Researcher: The target is a SWIM-type domain-containing protein from Gammaproteobacteria.

Target sequence: MDNDAFRSTYRAVNERFCPYEKSILTNSCGCALARKFCIAEREGVQCSDEAAQTTCLHLLDLLRQQARFALKSTDTQSALPHAKAMRVQVGGLRGIRAALAPEQPVPSHVDDIRATILAAIEAFGSLEQLPFQLVMQQIAAYQGRKRIRRGGK

Starting nanobody, numbered sequentially along the chain: QVQLVESGGGSVQAGGSLRLSCAASGKTSSIRYWGWFRQAPGKEREGVAALSTVLGDTYYADSVKGRFTVSLDNAKNTVYLQMNSLKPEDTALYYCAAATRYYRFGLTEEEYDYWGQGTQVTVSA

Backbone model:
């Protein structure tokens, strides 16, 4: 693929880039609106709905805000480890699922990000009204499955 | 605005199987999750199994895990409870329930808005 064709296709994907791309490509979660693609052996994920992309971006912004705020009150900066994007993304979704089903064990894999976000909005009224203390506990507890289970061999 | 009708109850010997059905009518598109509950004579009603139509989650009481399976035919608005390896202590009136608000998915009966009349399951030794 020549560079012009690649850049044109990549710009289209960049406009509606899935904010959870890394988590989806590592098979840590999935989404009914995800459209996987490959350009010259480079994998990407596009969101099929603009409003859904906006909602995902908003959620991630709120989670990052809450993570900084919570850590400021106990132990600043040192609790935001190197794989911060995955921790916020997957830990945040796990925290939301824990809040939605408190009688169940927290799922290790979130099969549908869109359905999870919509259920949370219905249950709590808005993303701003999520039980962030509980969600932050799951973000803080998140350990990448490769790092915990494979790196200790 | 949602009506639930259970069927499939009956008598069976221990070790046997039964499949309960619960057909929903009315505003069925509002159903977020389904629950199966049971009440033995003189006991409190207890949760048995639940299924989320939104998230696909299933949840089972410890006493039925591995023996009971909840499933849904979305086209028919019908939830099923497949009960295998039945025991005399499974004898109860079984109720189907539906929640039309996604708040707390689980086996807490207060989170369910609509209830069927129940179907009797009797398991003899």
């Amino acid at each position: 693929m020549d560079n012009d064709a690649f850049r044109s296709t990549y710009r289209a994907v960049n406009e509606r880039f899935c904010p959870y791309e890394k988590s989806i490509l590592t098979n840590s979660c999935g989404c009914a609106l995800a459209r996987k693609f490959c350009i010259a052996e480079r994998e990407g994920v596009q969101c099929s709905d603009e409003a859904a992309q906006t909602t995902c971006l908003h959620l991630l912004d709120l989670l990052r805000q809450q993570a900084r705020f919570a850590l400021k009150s106990t132990d600043t900066q040192s609790a935001l480890p190197h794989a911060k994007a995955m921790r916020v993304q997957v830990g945040g979704l796990r925290g939301i699922r824990a809040a939605l089903a408190p009688e169940q064990p927290v799922p290790s894999h979130v099969d549908d990000i869109r359905a999870t976000i919509l259920a949370a909005i219905e249950a709590f009224g808005s993303l701003e009204q999520l039980p962030f203390q509980l969600v932050m506990q799951q973000i803080a507890a998140y350990q990448g499955r490769k790092r915990i289970r494979r790196g200790g061999k | 605005q949602v009506q639930l009708v259970e069927s499939g109850g009956g008598s069976v010997q221990a070790g046997g199987s039964l499949r309960l059905s619960c057909a929903a009518s009315g505003k069925t598109s509002s159903i977020r999750y389904w629950g199966w509950f049971r009440q033995a004579p003189g006991k409190e009603r207890e949760g048995v199994a639940a299924l989320s139509t939104v998230l696909g989650d299933t949840y089972y009481a410890d006493s039925v895990k591995g023996r009971f399976t909840v499933s849904l035919d979305n086209a028919k608005n019908t939830v099923y409870l497949q009960m295998n390896s039945l025991k005399p202590e499974d004898t109860a009136l079984y109720y189907c329930a539906a929640a039309t608000r996604y708040y707390r998915f689980g086996l807490t009966e207060e989170e369910y808005d609509y209830w069927g009349q129940g179907t009797q399951v009797t398991v003899s030794a």

Modeller: All the structures and binding effects discussed here are predicted by computation, and none is measured.

Researcher: Do the substitutions Y103R, R104I and E111Q, made together in the binder's CDR3, tend to improve or spoil binding?

Modeller: They are predicted to improve it, so this mutant becomes the template. The binder's R104 lay against target P102, and I104 reaches target F124 as well, a nonpolar pair that plausibly suits isoleucine better. Binder Y103 rested on target A123, whereas R103 only grazes target L100 and A123. Neither E111 nor Q111 holds a lasting contact. Elsewhere, binder Y59 and L107 lose hydrogen bonds to target E103, and binder F105 leaves target Q104. The substitutions came together, so none can be credited alone.

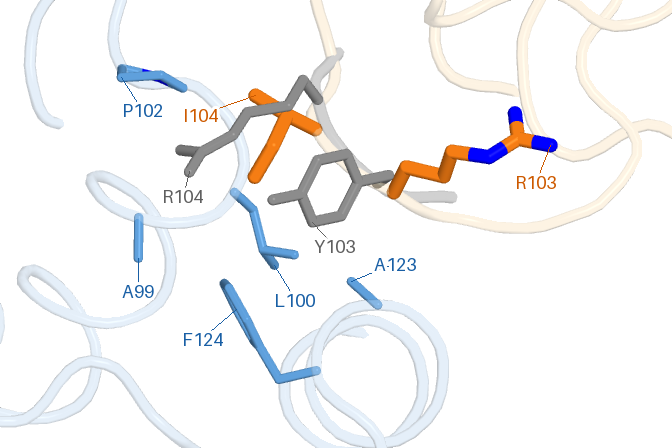
R104I and Y103R near target A99, L100, P102, A123 and F124, with old side chains in gray, new ones in orange and target residues in blue. The close-ups each come from a single predicted structure, whose polar contacts are dashed; some don't hold up in repeat predictions, and the text doesn't count them.

Researcher: Does binding survive R103F intact?

Modeller: No, it is predicted to weaken sharply, and the template stays. The binder's R103 only brushes target L100 and A123, yet with phenylalanine the binder has no reliable placement. The contacts don't explain this, particularly as the starting design had an aromatic tyrosine here.

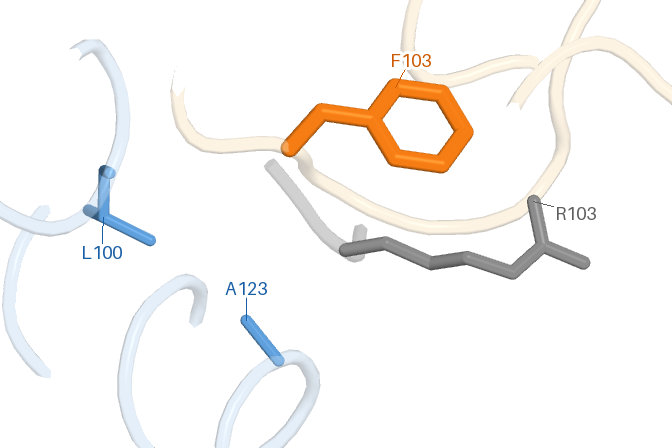
R103F overlaid on the template's pose, with target L100 and A123.

Researcher: After L55R, in CDR2, how well does this binder bind?

Modeller: Much less well than before, by prediction. The binder's L55 sits against R97 and A115 in the target's helices, and the mutant has no dependable binding mode. Leucine can nestle against an alanine and the hydrocarbon stem of an arginine. A longer, positive side chain may fit poorly there and repel target R97.

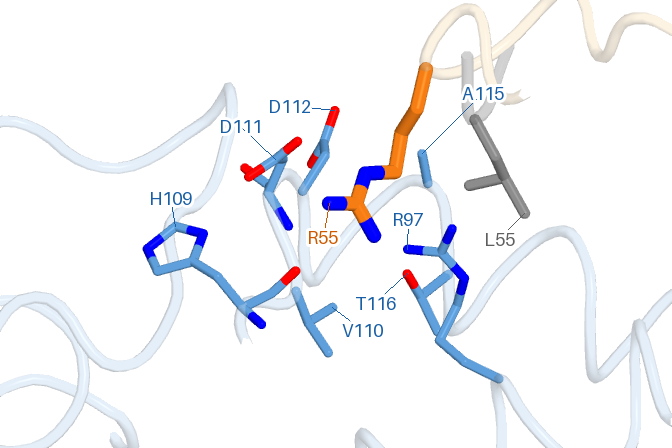
L55R overlaid on the template's pose, with target R97, H109, V110, D111, D112, A115 and T116.

Researcher: Is binding diminished in the R32F mutant?

Modeller: Yes, expected binding is greatly diminished. The binder's R32, in CDR1, forms a salt bridge with target E122, and with phenylalanine the complex cannot be modelled with confidence. An uncharged ring cannot pair with a carboxylate, which probably accounts for the loss.

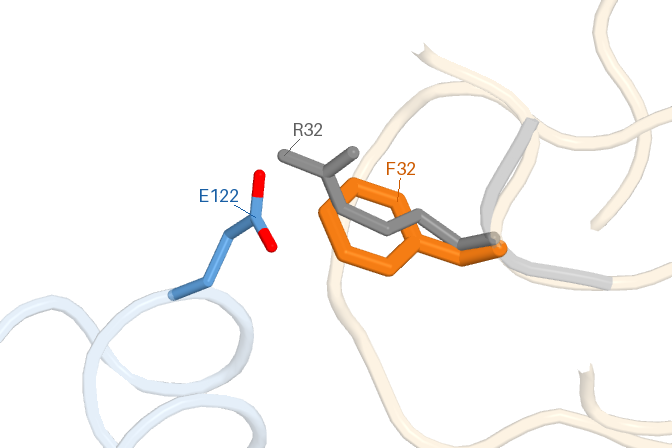
R32F overlaid on the template's pose, with target E122.

Researcher: Any binding benefit from Y102P, in CDR3?

Modeller: None; it is a large predicted liability. The binder's Y102 lies against target A119 and E122, while the proline mutant finds no convincing position. Proline removes the broad ring, restricts the backbone and has no amide hydrogen to donate, and any of these could be responsible.

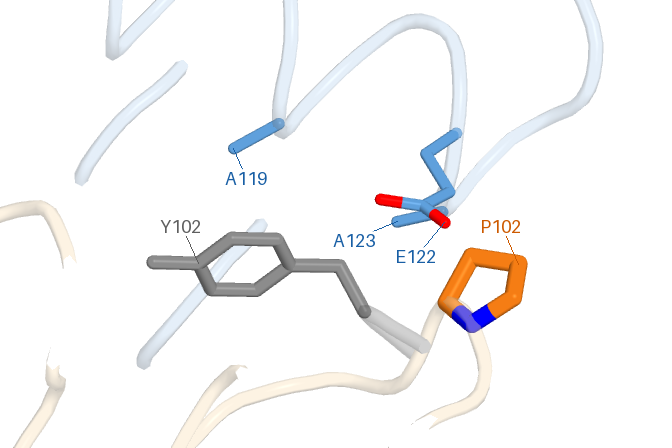
Y102P overlaid on the template's pose, with target A119, E122 and A123.

Researcher: Does A99P, also in CDR3, tend to improve or spoil binding?

Modeller: It tends to improve it in the predictions, and A99P joins the template. Neither alanine nor proline at binder position 99 keeps in touch with the target, but binder T108 regains a hydrogen bond to target E103. Proline may steady the base of the loop in a useful shape, though that is an inference.

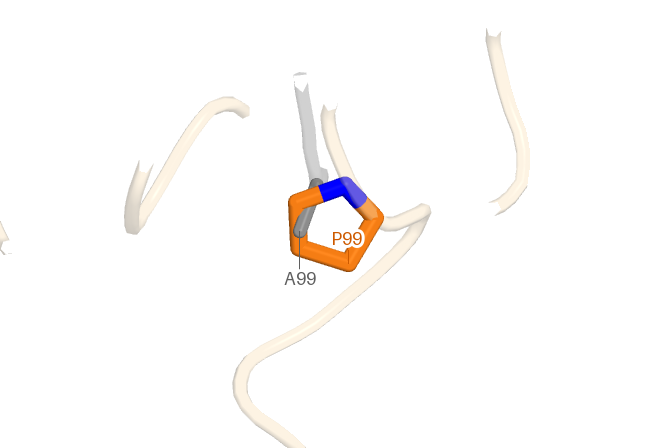
A99P in the binder, with no target residue close enough to be drawn.

Researcher: Does binding survive L55V, D57S and Y102H together?

Modeller: No, predicted binding falls steeply, and no trustworthy arrangement of the complex emerges. In the template's CDR2, L55 touches target R97 and A115, and D57 forms a salt bridge with that same R97. In CDR3, Y102 covers target L100, A119 and E122, and its backbone hydrogen-bonds to target E122 and the backbone of A123. Valine is shorter, serine lacks the charge, and histidine offers a smaller, more polar ring. Each could cost something, but this mutant cannot separate them.

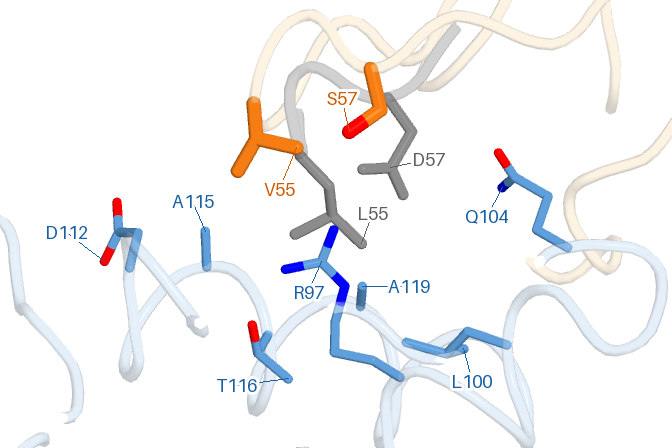
L55V and D57S overlaid on the template's pose, with target R97, L100, Q104, D112, A115, T116 and A119.

Researcher: After R101M, how well does the binder bind?

Modeller: Probably far less well, according to the model. The binder's R101, in CDR3, leans on target E122 and hydrogen-bonds to its backbone. With methionine, the binder's placement becomes uncertain. Methionine keeps much of the length but cannot donate that bond, which suggests that arginine's polar tip matters.

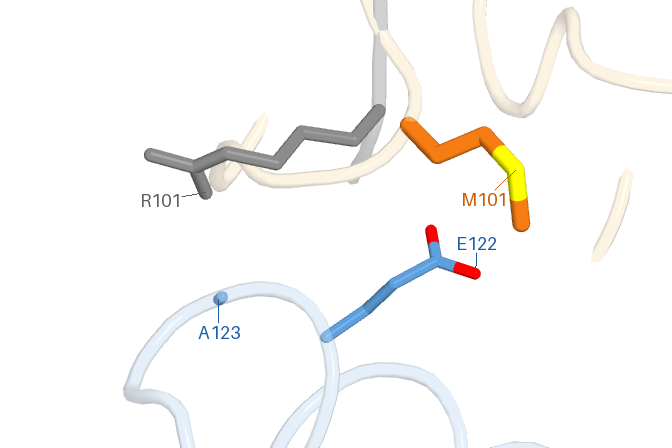
R101M overlaid on the template's pose, with target E122 and A123.

Researcher: Is binding diminished with R101L?

Modeller: Yes, severely in the prediction, again without a reliable placement. Leucine, like methionine, cannot replace the hydrogen bond from binder R101 to the backbone of target E122, nor its positive charge beside that acidic residue. Together the two mutants suggest that nonpolar contact is not enough here.

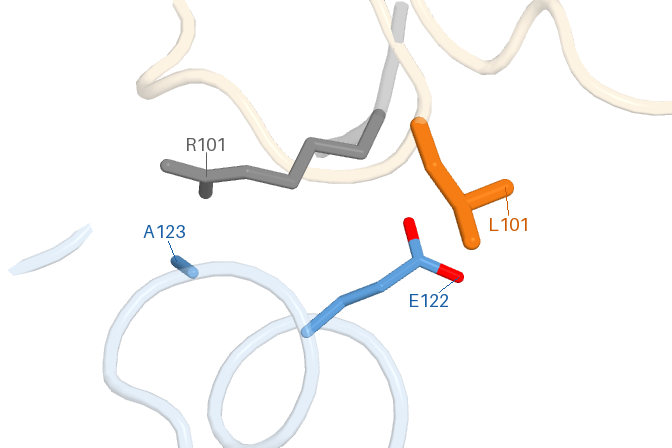
R101L overlaid on the template's pose, with target E122 and A123.

Researcher: Any binding benefit from L55E?

Modeller: No, it is computed to be a serious liability. Binder L55 rests on target R97 and A115, and the glutamate mutant has no credible docking position. One might expect glutamate to pair with target R97, but binder D57 already does so. With both charges faring badly, this spot seems to favor a nonpolar side chain.

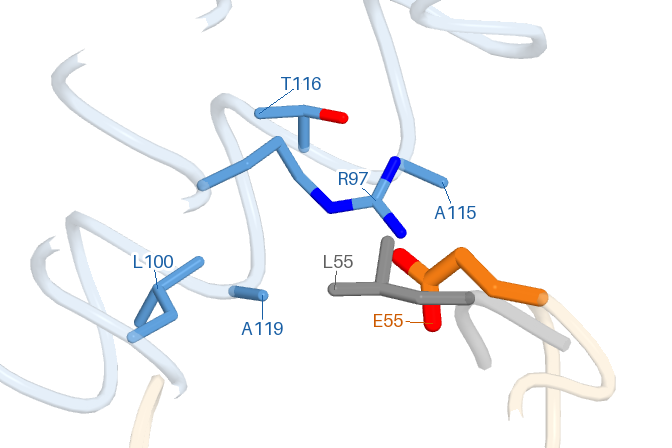
L55E overlaid on the template's pose, with target R97, L100, A115, T116 and A119.

Researcher: Does L55W tend to improve or spoil binding?

Modeller: It is predicted to spoil it badly. This mutant does settle on the target, with binder W55 touching target R97 and T116 where leucine touched R97 and A115. The backbone of binder T58 gains a hydrogen bond to target Q104, while binder R32 loses its close packing against target E122. The bulky ring may shift the binder, so size and shape appear to count as well as nonpolar character.

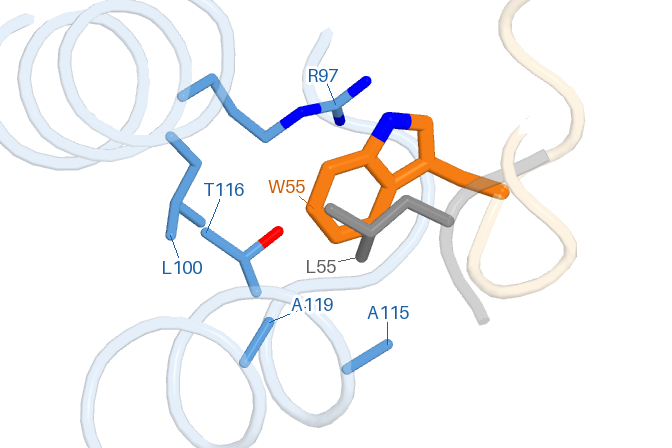
L55W with target R97, L100, A115, T116 and A119.

Researcher: Does binding survive R32H intact?

Modeller: No, the model has it weakening greatly. The template's R32 both lies against target E122 and forms a salt bridge with it, whereas the histidine mutant cannot be placed with any certainty. Histidine is shorter and mostly uncharged at neutral pH. Like phenylalanine, it probably lacks the reach and charge that this glutamate calls for.

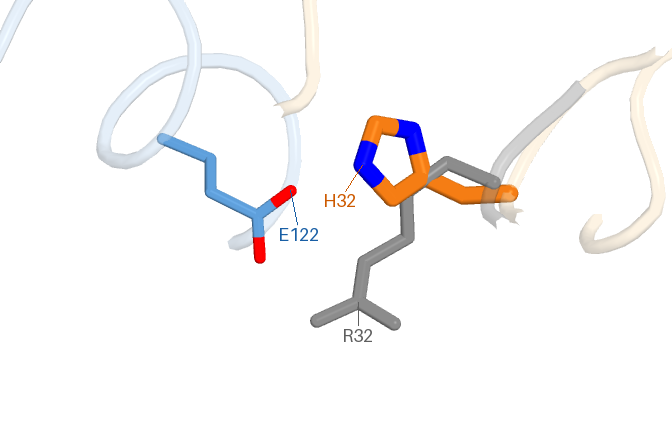
R32H overlaid on the template's pose, with target E122.

Researcher: After F105I, in CDR3, how well does the binder bind?

Modeller: It is expected to bind far less well. The binder's F105 makes a main-chain hydrogen bond with the backbone of target L100, and it lies against A101 and Q104 in the target's loop. Isoleucine leaves no well-defined complex. It is still hydrophobic, but its branched shape may be a poor stand-in for a flat ring.

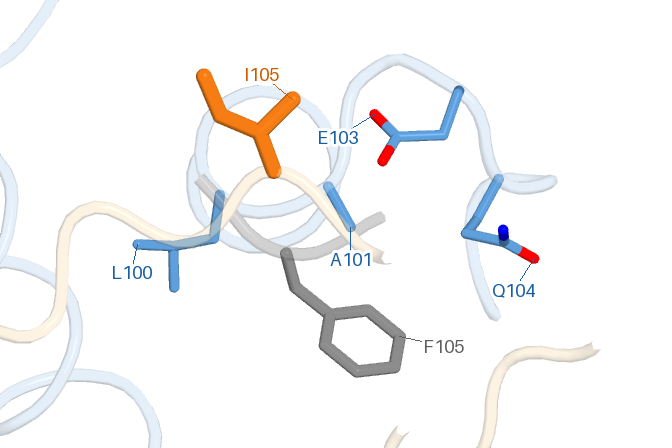
F105I with target L100, A101, E103 and Q104.

Researcher: Is binding diminished in the T108S mutant?

Modeller: No, it is predicted to be enhanced, and T108S enters the template. Serine at this CDR3 position keeps the hydrogen bond that threonine made to target E103, so the methyl group seems dispensable. Binder R32 loses its snug contact with target E122, though their salt bridge remains. The contacts don't explain the gain.

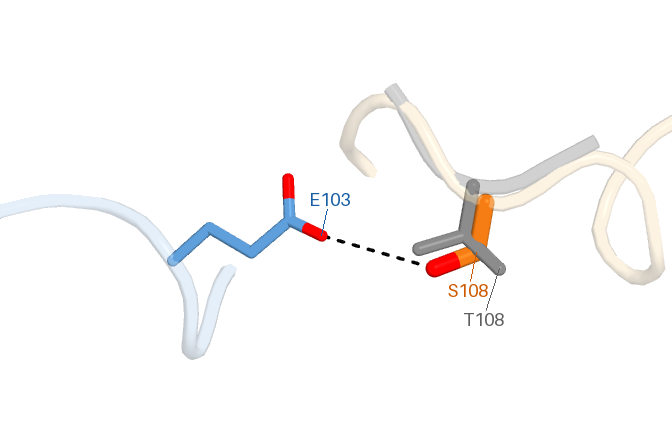
T108S with target E103.

Researcher: Any binding benefit from F105L?

Modeller: None; the predicted penalty is large. Binder L105 keeps phenylalanine's backbone hydrogen bond with target L100 and its contact with target A101, but no longer reaches target Q104. Binder Y59 loses both its contact with Q104 and its hydrogen bond to the backbone of target E103, and binder Y102 loses its backbone bond with target A123. In exchange, the backbone of binder L55 bonds to target R97, and binder D57 touches target A101. Taken with the isoleucine result, this suggests that the larger ring helps hold the surrounding interface in place.

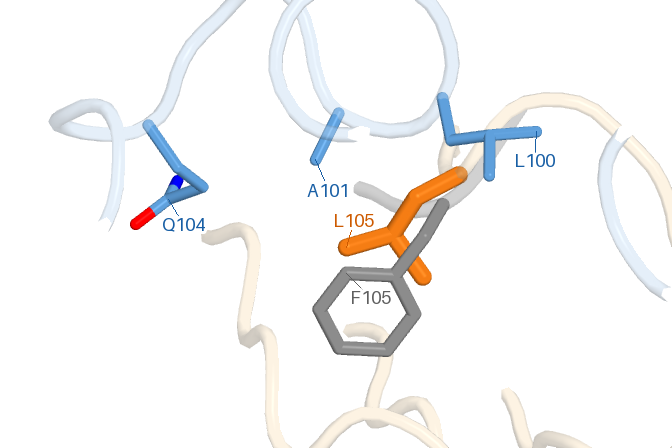
F105L with target L100, A101 and Q104.

Researcher: Which design is best overall?

Modeller: The one carrying A99P, Y103R, R104I, T108S and E111Q. It is predicted to bind far better than the starting design, and its interface is modelled with confidence.

Final sequence: QVQLVESGGGSVQAGGSLRLSCAASGKTSSIRYWGWFRQAPGKEREGVAALSTVLGDTYYADSVKGRFTVSLDNAKNTVYLQMNSLKPEDTALYYCAAPTRYRIFGLSEEQYDYWGQGTQVTVSA

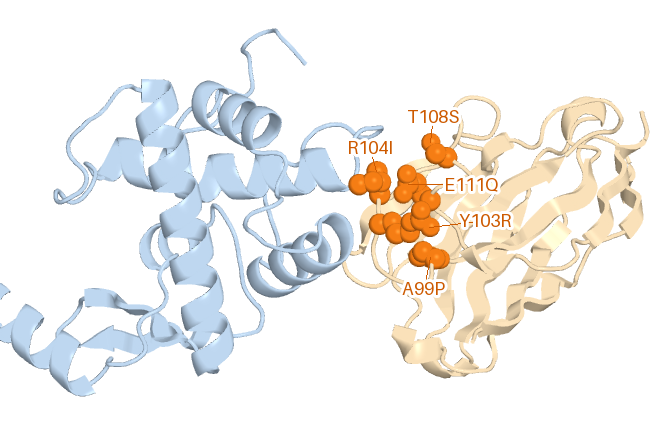
The whole final complex, with the target in pale blue, the binder in pale orange and side chains that differ from the start as orange spheres.

Researcher: What does this target want from a binder?

Modeller: The predictions favor polar partners for its charged residues. Target E122 takes arginines at binder positions 32 and 101, for a salt bridge and a bond to its backbone. Target R97 pairs with binder D57, though that position was never changed alone. Target E103 hydrogen-bonds with binder Y59, the backbone of L107 and the small hydroxyl side chain of S108.

Around these, they favor closely fitted nonpolar and aromatic side chains: binder L55 on target R97 and A115, Y102 on target L100, A119 and E122, and F105 on target A101 and Q104. Binder I104 on target P102 and F124 belongs to a favored combination, and proline is preferred at binder position 99, away from the target.

In the binder, the predictions argue against uncharged replacements for R32 or R101, charge or a bulky ring at 55, proline at 102, phenylalanine at 103, and trading the ring at 105 for leucine or isoleucine.